# Side-chain replacements in a minibinder against ThiS

The target was the thiamine biosynthesis protein ThiS from the TACK group.

Target sequence: MHIKFKLYFASFLPMPAKRNVKVKVVFWDGRKEEIIVSARTRIMDILKKYNLNLEAVLCLLNSQLVTEDEEIVENSELKILSVVSGG

Starting binder, the initial reference: SPEEEMMRKTGEYFNLLVERLGLAIRLKELVKAVKEGKGTEETYEEIEEIKAIMEEFRKETEEFERAAKAAGSEQGLRIARLGQKALKMLDSLL

Folding the sequences together gives this model.
């Protein structure tokens, strides 16, 4: 994904209230979970729910590398990669 | 303009980062193969190749981070932090 595209995508644009989205979470060991979160949930909030160290993981949202402060705004796949070997 | 130059640099670095993350992931698979006794001469050669590429990437990441700091670019710094994570993945394998 091109950075310029991210700069034009304003996350504070008005959105319908109280919308839920499905997130397929794929872990580094191949575990898969499907969760439902409110729209604009941050990736870091999901990582915290799984008790994951933010500095020990990288995230792909819909196969695109993202920072953990990115908001989920649509049904998505979140792939969590371990930064540490052995994981 | 300075802003346009920083945006261009950030785009170029991000594209590089995506490629280098792929190499770090590949390296993880190669190291696993070696640990499982499945390493070949080609496996070890590819490992050394990736390590050399990733050391160049370390220099590029440091340069990009300095540019992002000098420009006061929060988005640049967030992306540099992702680059540092890819480098940590490399370091954890060595």
């Amino acid at each position: 994904m091109h950075i310029k595209f991210k700069l034009y995508f304003a996350s504070f644009l008005p959105m319908p209230a109280k919308r839920n989205v499905k997130v397929k979470v794929v872990f580094w060991d191949g575990r898969k979970e499907e969760i439902i979160v409110s729209a604009r949930t941050r990736i870091m909030d999901i990582l915290k729910k799984y008790n994951l160290n933010l500095e020990a993981v990288l995230c792909l949202l819909n196969s695109q590398l993202v920072t953990e402060d990115e908001e989920i705004v649509e049904n998505s796949e979140l792939k969590i990669l371990s930064v540490v070997s052995g994981g | 303009s300075p802003e346009e130059e920083m945006m261009r640099k950030t785009g170029e670095y991000f594209n590089l980062l995506v490629e280098r993350l792929g190499l770090a992931i590949r390296l993880k698979e190669l190291v696993k193969a070696v640990k499982e006794g499945k390493g070949t001469e080609e496996t070890y050669e590819e490992i050394e190749e990736i390590k050399a590429i990733m050391e160049e990437f370390r220099k590029e990441t440091e340069e990009f981070e300095r540019a992002a700091k000098a420009a006061g670019s929060e988005q640049g710094l967030r992306i540099a932090r992702l680059g540092q994570k890819a480098l940590k993945m490399l370091d954890s394998l060595l």

All structures and binding changes described here were computational predictions, not experimental observations.

## 1. R81K

R81K, in binder helix 3, left predicted affinity about the same and was not kept. R81 formed salt bridges with target E55 and E68, whereas the shorter lysine reached only E55. The bridge to E68 therefore appeared dispensable at this position.

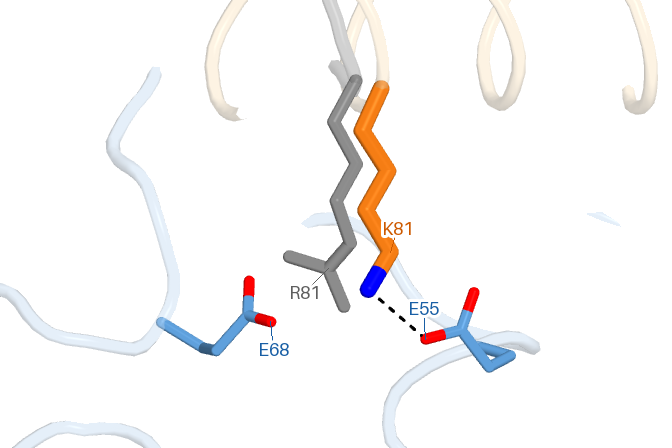
R81K near target E55 and E68, with the old side chain in gray, the new one in orange and target residues in blue. Each close-up shows one of several predicted models, with close polar atoms joined by dashes; some don't hold up in repeat predictions, and the text doesn't count them.

## 2. L17V + K85A

Predicted affinity decreased sharply with L17V + K85A, and the pair was discarded. In the reference, L17 of helix 1 lay against target L65. K85 of helix 3 hydrogen-bonded to the backbone of target L54 and V57, rested against E55, L58 and V83, and formed a salt bridge with E68. Alanine cannot supply these polar interactions, but the variant could not be placed reliably on the target, and neither replacement could be blamed alone.

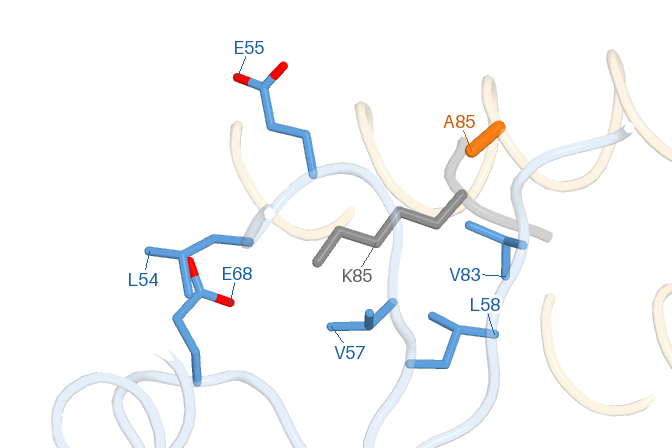
K85A with target L54, E55, V57, L58, E68 and V83.

## 3. R78H + K85I

R78H + K85I was predicted to destabilize the complex greatly, so the reference stood. These helix 3 positions had formed salt bridges, R78 with target D69 and K85 with target E68. Isoleucine is uncharged and histidine mostly so, which may have weakened attraction to this acidic loop. No dependable binding geometry emerged to support that reading or to separate the two effects.

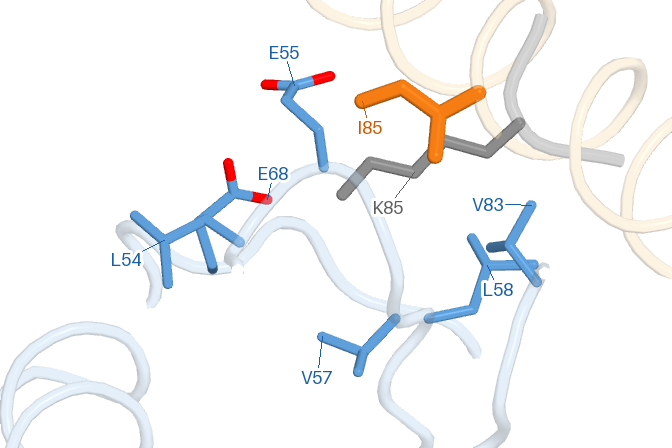
K85I, with the variant superimposed on the reference pose, among target L54, E55, V57, L58, E68 and V83.

## 4. Q75E

Q75E made no appreciable difference to predicted affinity and was not retained. Q75, in binder helix 3, had no persistent contact with the target, and the glutamate only grazed target F5. The position seemed peripheral enough to accept a negative charge.

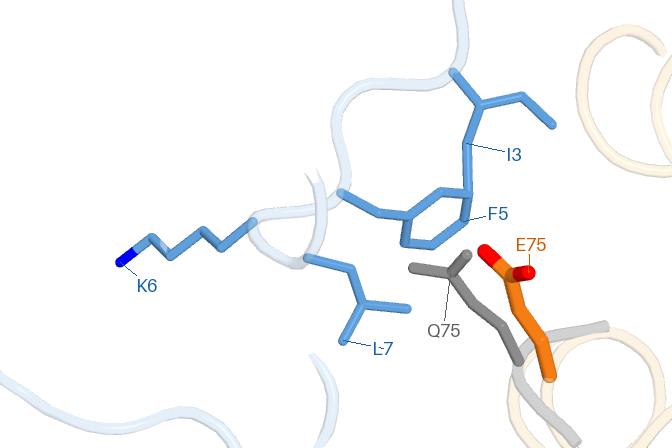
Q75E with target I3, F5, K6 and L7.

## 5. S92F

With S92F, the predicted stability of the complex was essentially unchanged, and serine stayed. Near the end of binder helix 3, S92 contacted target V84 and hydrogen-bonded to the backbone of target S85. Phenylalanine kept the V84 contact without the hydrogen bond. Either the bond contributed little or the larger nonpolar surface made up for it.

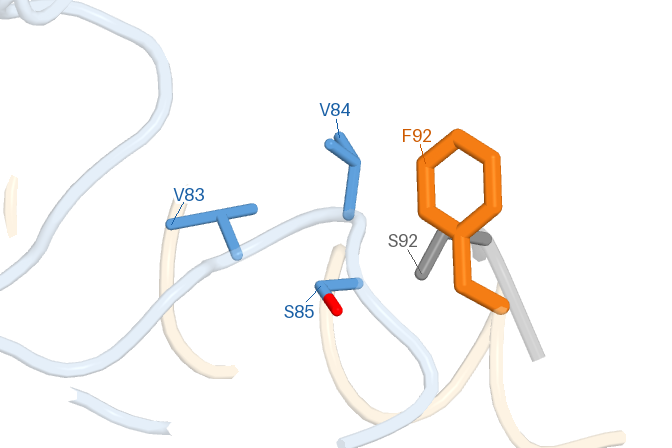
S92F beside target V83, V84 and S85.

## 6. M89H

M89H caused a large decrease in predicted affinity and was rejected. M89, in binder helix 3, had rested against target V83, while the histidine variant had no well-defined placement. A flexible, nonpolar methionine probably suited the valine surface better than a rigid, polar ring did.

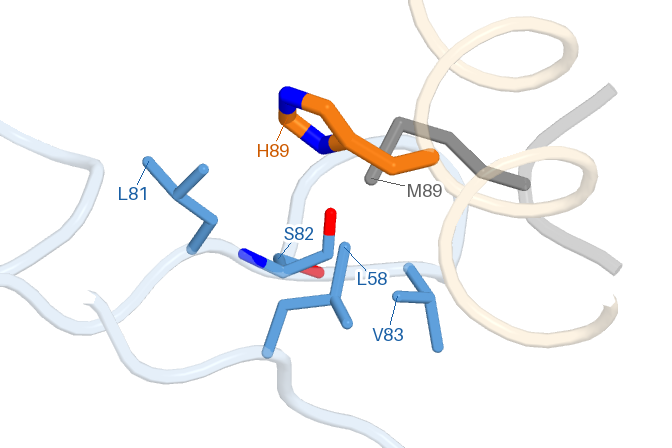
M89H with target L58, L81, S82 and V83.

## 7. L17M

L17M was predicted to destabilize the complex and was set aside. Binder L17 had contacted target L65, but with methionine the arrangement of the complex became uncertain. Both side chains are hydrophobic, so the loss may have reflected the longer reach or greater flexibility of methionine.

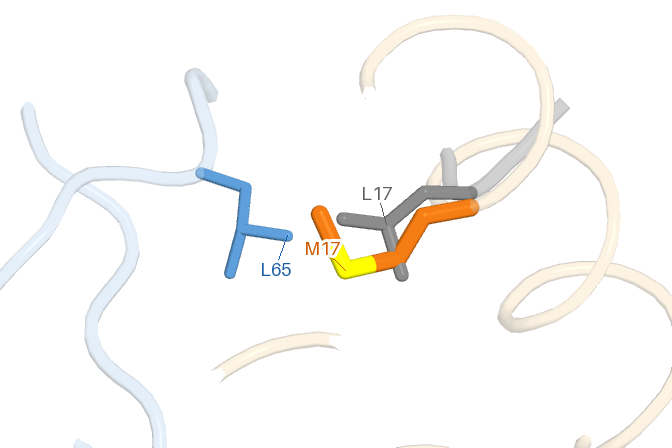
L17M next to target L65.

## 8. F14Y

Predicted affinity increased with F14Y, and this variant became the reference. F14, in binder helix 1, had lain against target L65. Tyrosine preserved that contact, reached target F5 and formed a hydrogen bond to the L65 backbone. The gain plausibly came from the added hydroxyl, which found a main-chain partner while the ring continued to cover nonpolar surface.

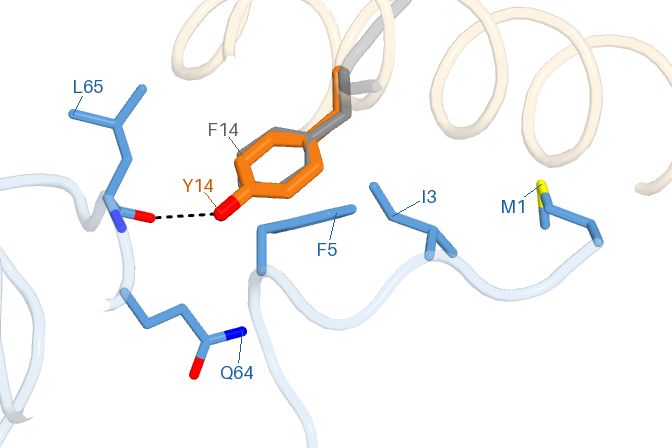
F14Y with target M1, I3, F5, Q64 and L65.

## 9. L82I

L82I strongly decreased predicted affinity relative to the new reference and was dropped. L82, in binder helix 3, contacted target L58, L65, V66 and T67. Isoleucine kept the loop contacts but lost L58 in the neighboring strand, and a new contact between binder R78 and target T67 did not compensate. Because leucine and isoleucine are isomers, the result pointed to shape: branching closer to the backbone appeared to fit this site poorly.

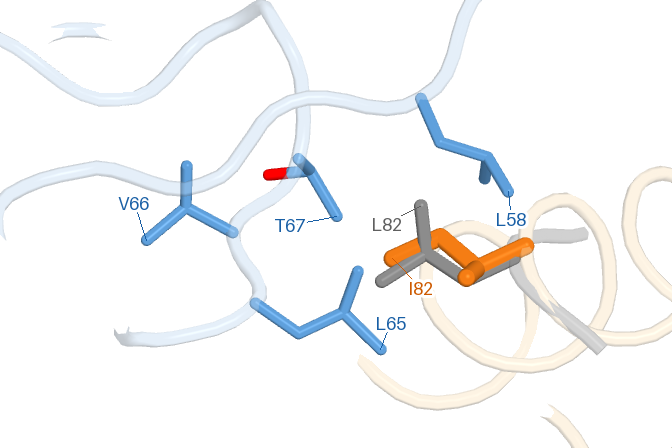
L82I among target L58, L65, V66 and T67.

## 10. A86V

A86V was predicted to stabilize the complex and joined F14Y in the reference. At this helix 3 position, alanine and valine alike made only glancing contact with target L58, so the contacts did not explain the gain. The extra nonpolar bulk may have filled space at the interface or within the binder.

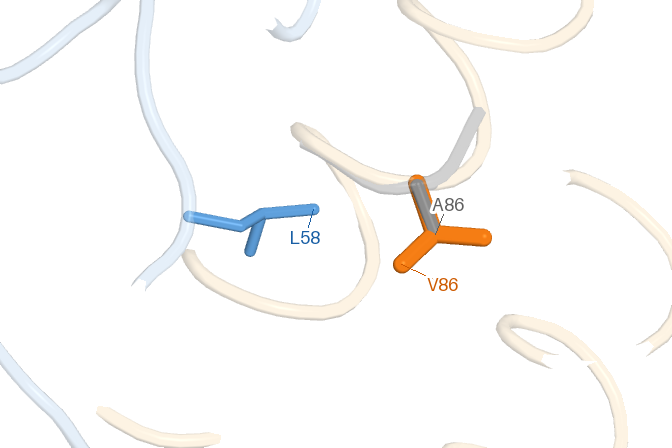
A86V near target L58.

## 11. S92N

S92N was about neutral for predicted affinity and was not adopted. In this reference, binder S92 hydrogen-bonded to the backbone of target V83 and S85, and its own main chain also bonded to S85. Asparagine retained only the link to V83. Together with S92F, this suggested that the exact hydrogen-bond pattern at the helix end mattered little.

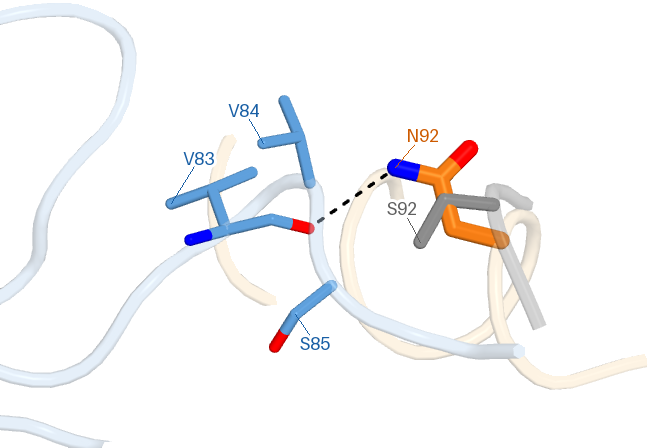
S92N beside target V83, V84 and S85.

## 12. L21M + L82V

A large predicted destabilization followed L21M + L82V, and both leucines stayed. In binder helix 1, L21 contacted target L65 and L81, whereas methionine contacted L58 and L65. Binder V82 met target L65 and T67 as leucine had, and binder V86 settled against target L58. These contacts offered no clear cause. The outcome resembled that of L82I, which also introduced a β-branched residue, but L21M could have contributed.

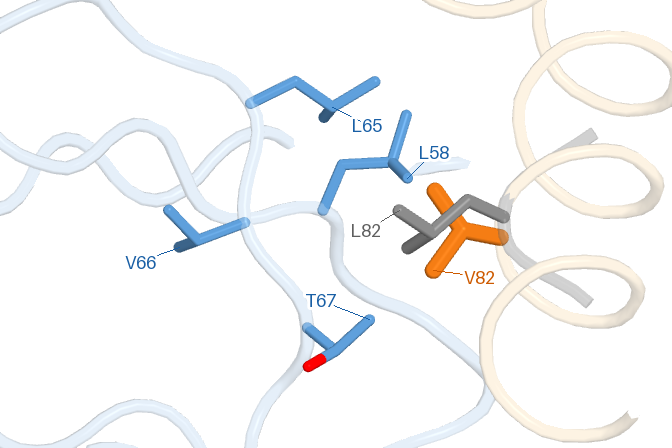
L82V among target L58, L65, V66 and T67.

## 13. R81K

On the reference carrying F14Y + A86V, R81K again left predicted affinity about level and was not kept. Binder R81 now only brushed target E55, while lysine formed a salt bridge with it. Ion pairs at a protein surface compete with water, which may explain why gaining one here mattered as little as losing one in trial 1.

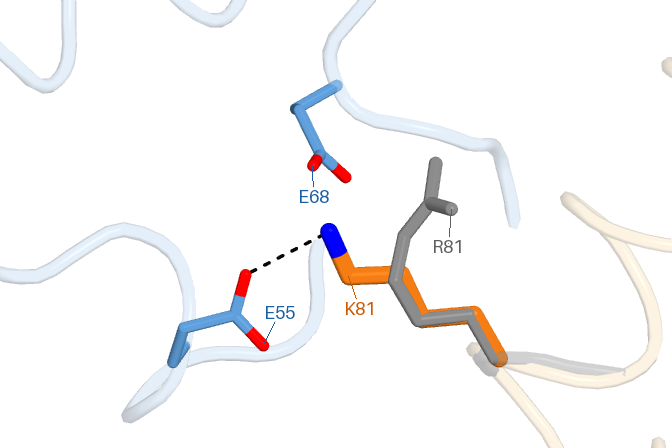
R81K with target E55 and E68.

## 14. L17V + L90V

L17V + L90V increased predicted affinity, and both replacements entered the reference. The shorter V17 drew back to a marginal contact with target L65, while its helix 1 neighbor V18 came to rest against that residue. Binder position 90, in helix 3, had no persistent target contact before or after. A small adjustment of the helices was one possible cause, although neither replacement was isolated. L17V, also present in trial 2, was evidently acceptable in this setting.

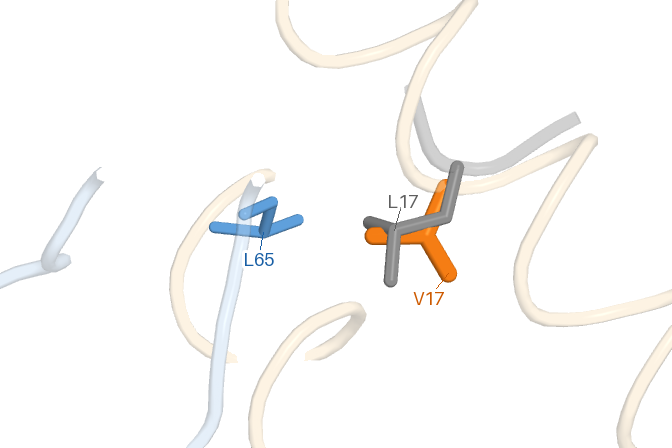
L17V next to target L65.

## 15. K88L

Predicted affinity held roughly steady with K88L, and the reference was unchanged. K88, in binder helix 3, lay against target V83, which leucine only skimmed. The hydrocarbon stem of lysine may already have supplied what nonpolar contact this position could offer.

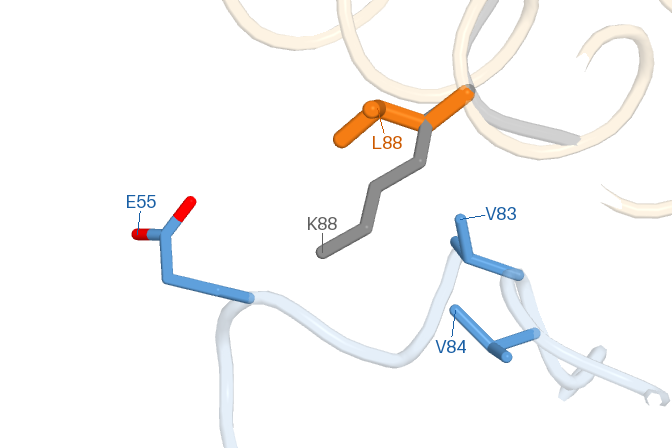
K88L with target E55, V83 and V84.

## 16. Y14W + K85H

Y14W + K85H was predicted to destabilize the complex severely and was discarded. Binder W14 contacted target L65 and V66 but lacked tyrosine's hydrogen bond to the L65 backbone. Binder H85 still lay against target E55, L58 and V83 and bonded to the V57 backbone, but it exchanged the L54 backbone bond for one to E55 and lost the E68 salt bridge.

Elsewhere, binder R78 and R81 both paired with target E68, binder L82 traded target V66 for L58, and binder L21 lost target L81. The missing tyrosine hydroxyl or the accommodation of bulkier rings could have caused the loss, and the two replacements could not be judged separately.

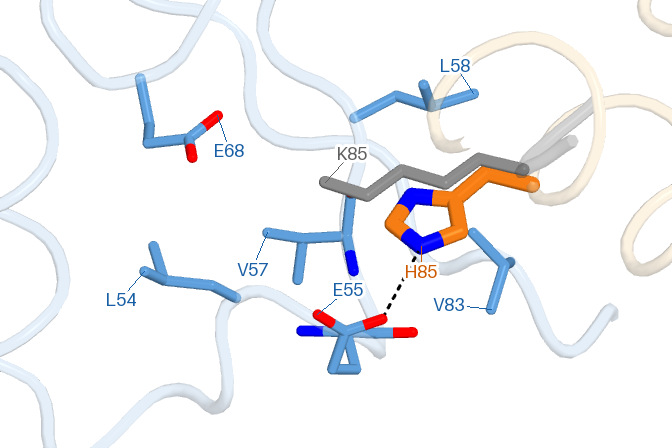
K85H with target L54, E55, V57, L58, E68 and V83.

## 17. K85G

K85G produced no clear change in predicted affinity, and lysine was retained. Glycine gave up the side chain's hydrogen bonds and salt bridge, keeping only faint contact with target L58 and V83. Meanwhile, binder R78 lay against target E68 and formed a salt bridge with it, and binder I79 met target T67. These new contacts may have compensated. K85 was thus dispensable in this reference, and the losses in trials 2, 3 and 16 could not simply be attributed to its removal.

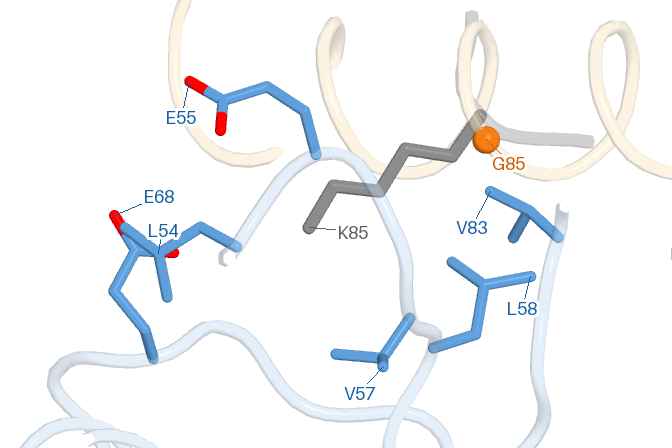
K85G with target L54, E55, V57, L58, E68 and V83.

## Final design and target preferences

The best design overall was the reference established in trial 14. It carried F14Y + L17V + A86V + L90V, had a confidently modelled interface, and showed a large increase in predicted affinity over the start.

Final sequence: SPEEEMMRKTGEYYNLVVERLGLAIRLKELVKAVKEGKGTEETYEEIEEIKAIMEEFRKETEEFERAAKAAGSEQGLRIARLGQKVLKMVDSLL

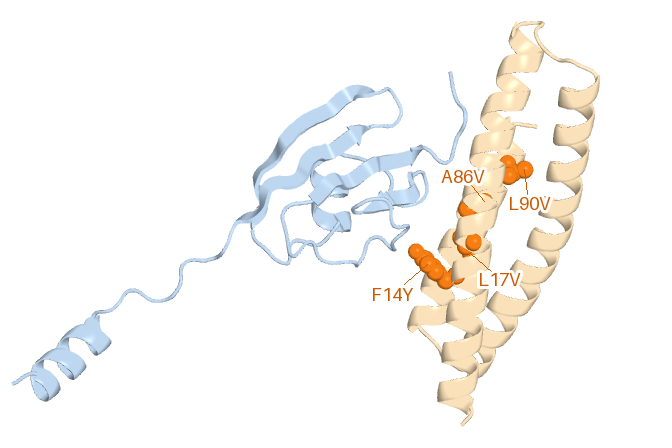
The whole final complex, with the target in pale blue, the binder in pale orange and side chains that differ from the start as orange spheres.

The predictions favored close-fitting nonpolar coverage of target L65, supplied by binder Y14, V18, L21 and L82. Tyrosine was preferred at position 14, where it combined ring contact with a hydrogen bond to the target backbone. Leucine was preferred at position 82, where it also met target V66 and T67. Farther along helix 3, K88 and M89 covered target V83, with flexible, nonpolar methionine favored at 89, and L93 lay against target S85. Valine was favored at binder position 86, and at 17 and 90 as a pair, despite little direct target contact.

The target's acidic E68 and D69 were met by binder K85 and R78. The predictions were consistent with keeping a positive side chain within reach of this loop, although it did not have to be K85. Binder positions 75, 81, 88 and 92 tolerated the replacements tried without benefiting from them.

The predictions argued against isoleucine at binder position 82, histidine at 89 and methionine at 17. They also disfavored L17V + K85A, R78H + K85I, L21M + L82V and Y14W + K85H, though only as pairs. Overall, they rewarded side-chain fit around the target's hydrophobic residues more than any individual salt bridge.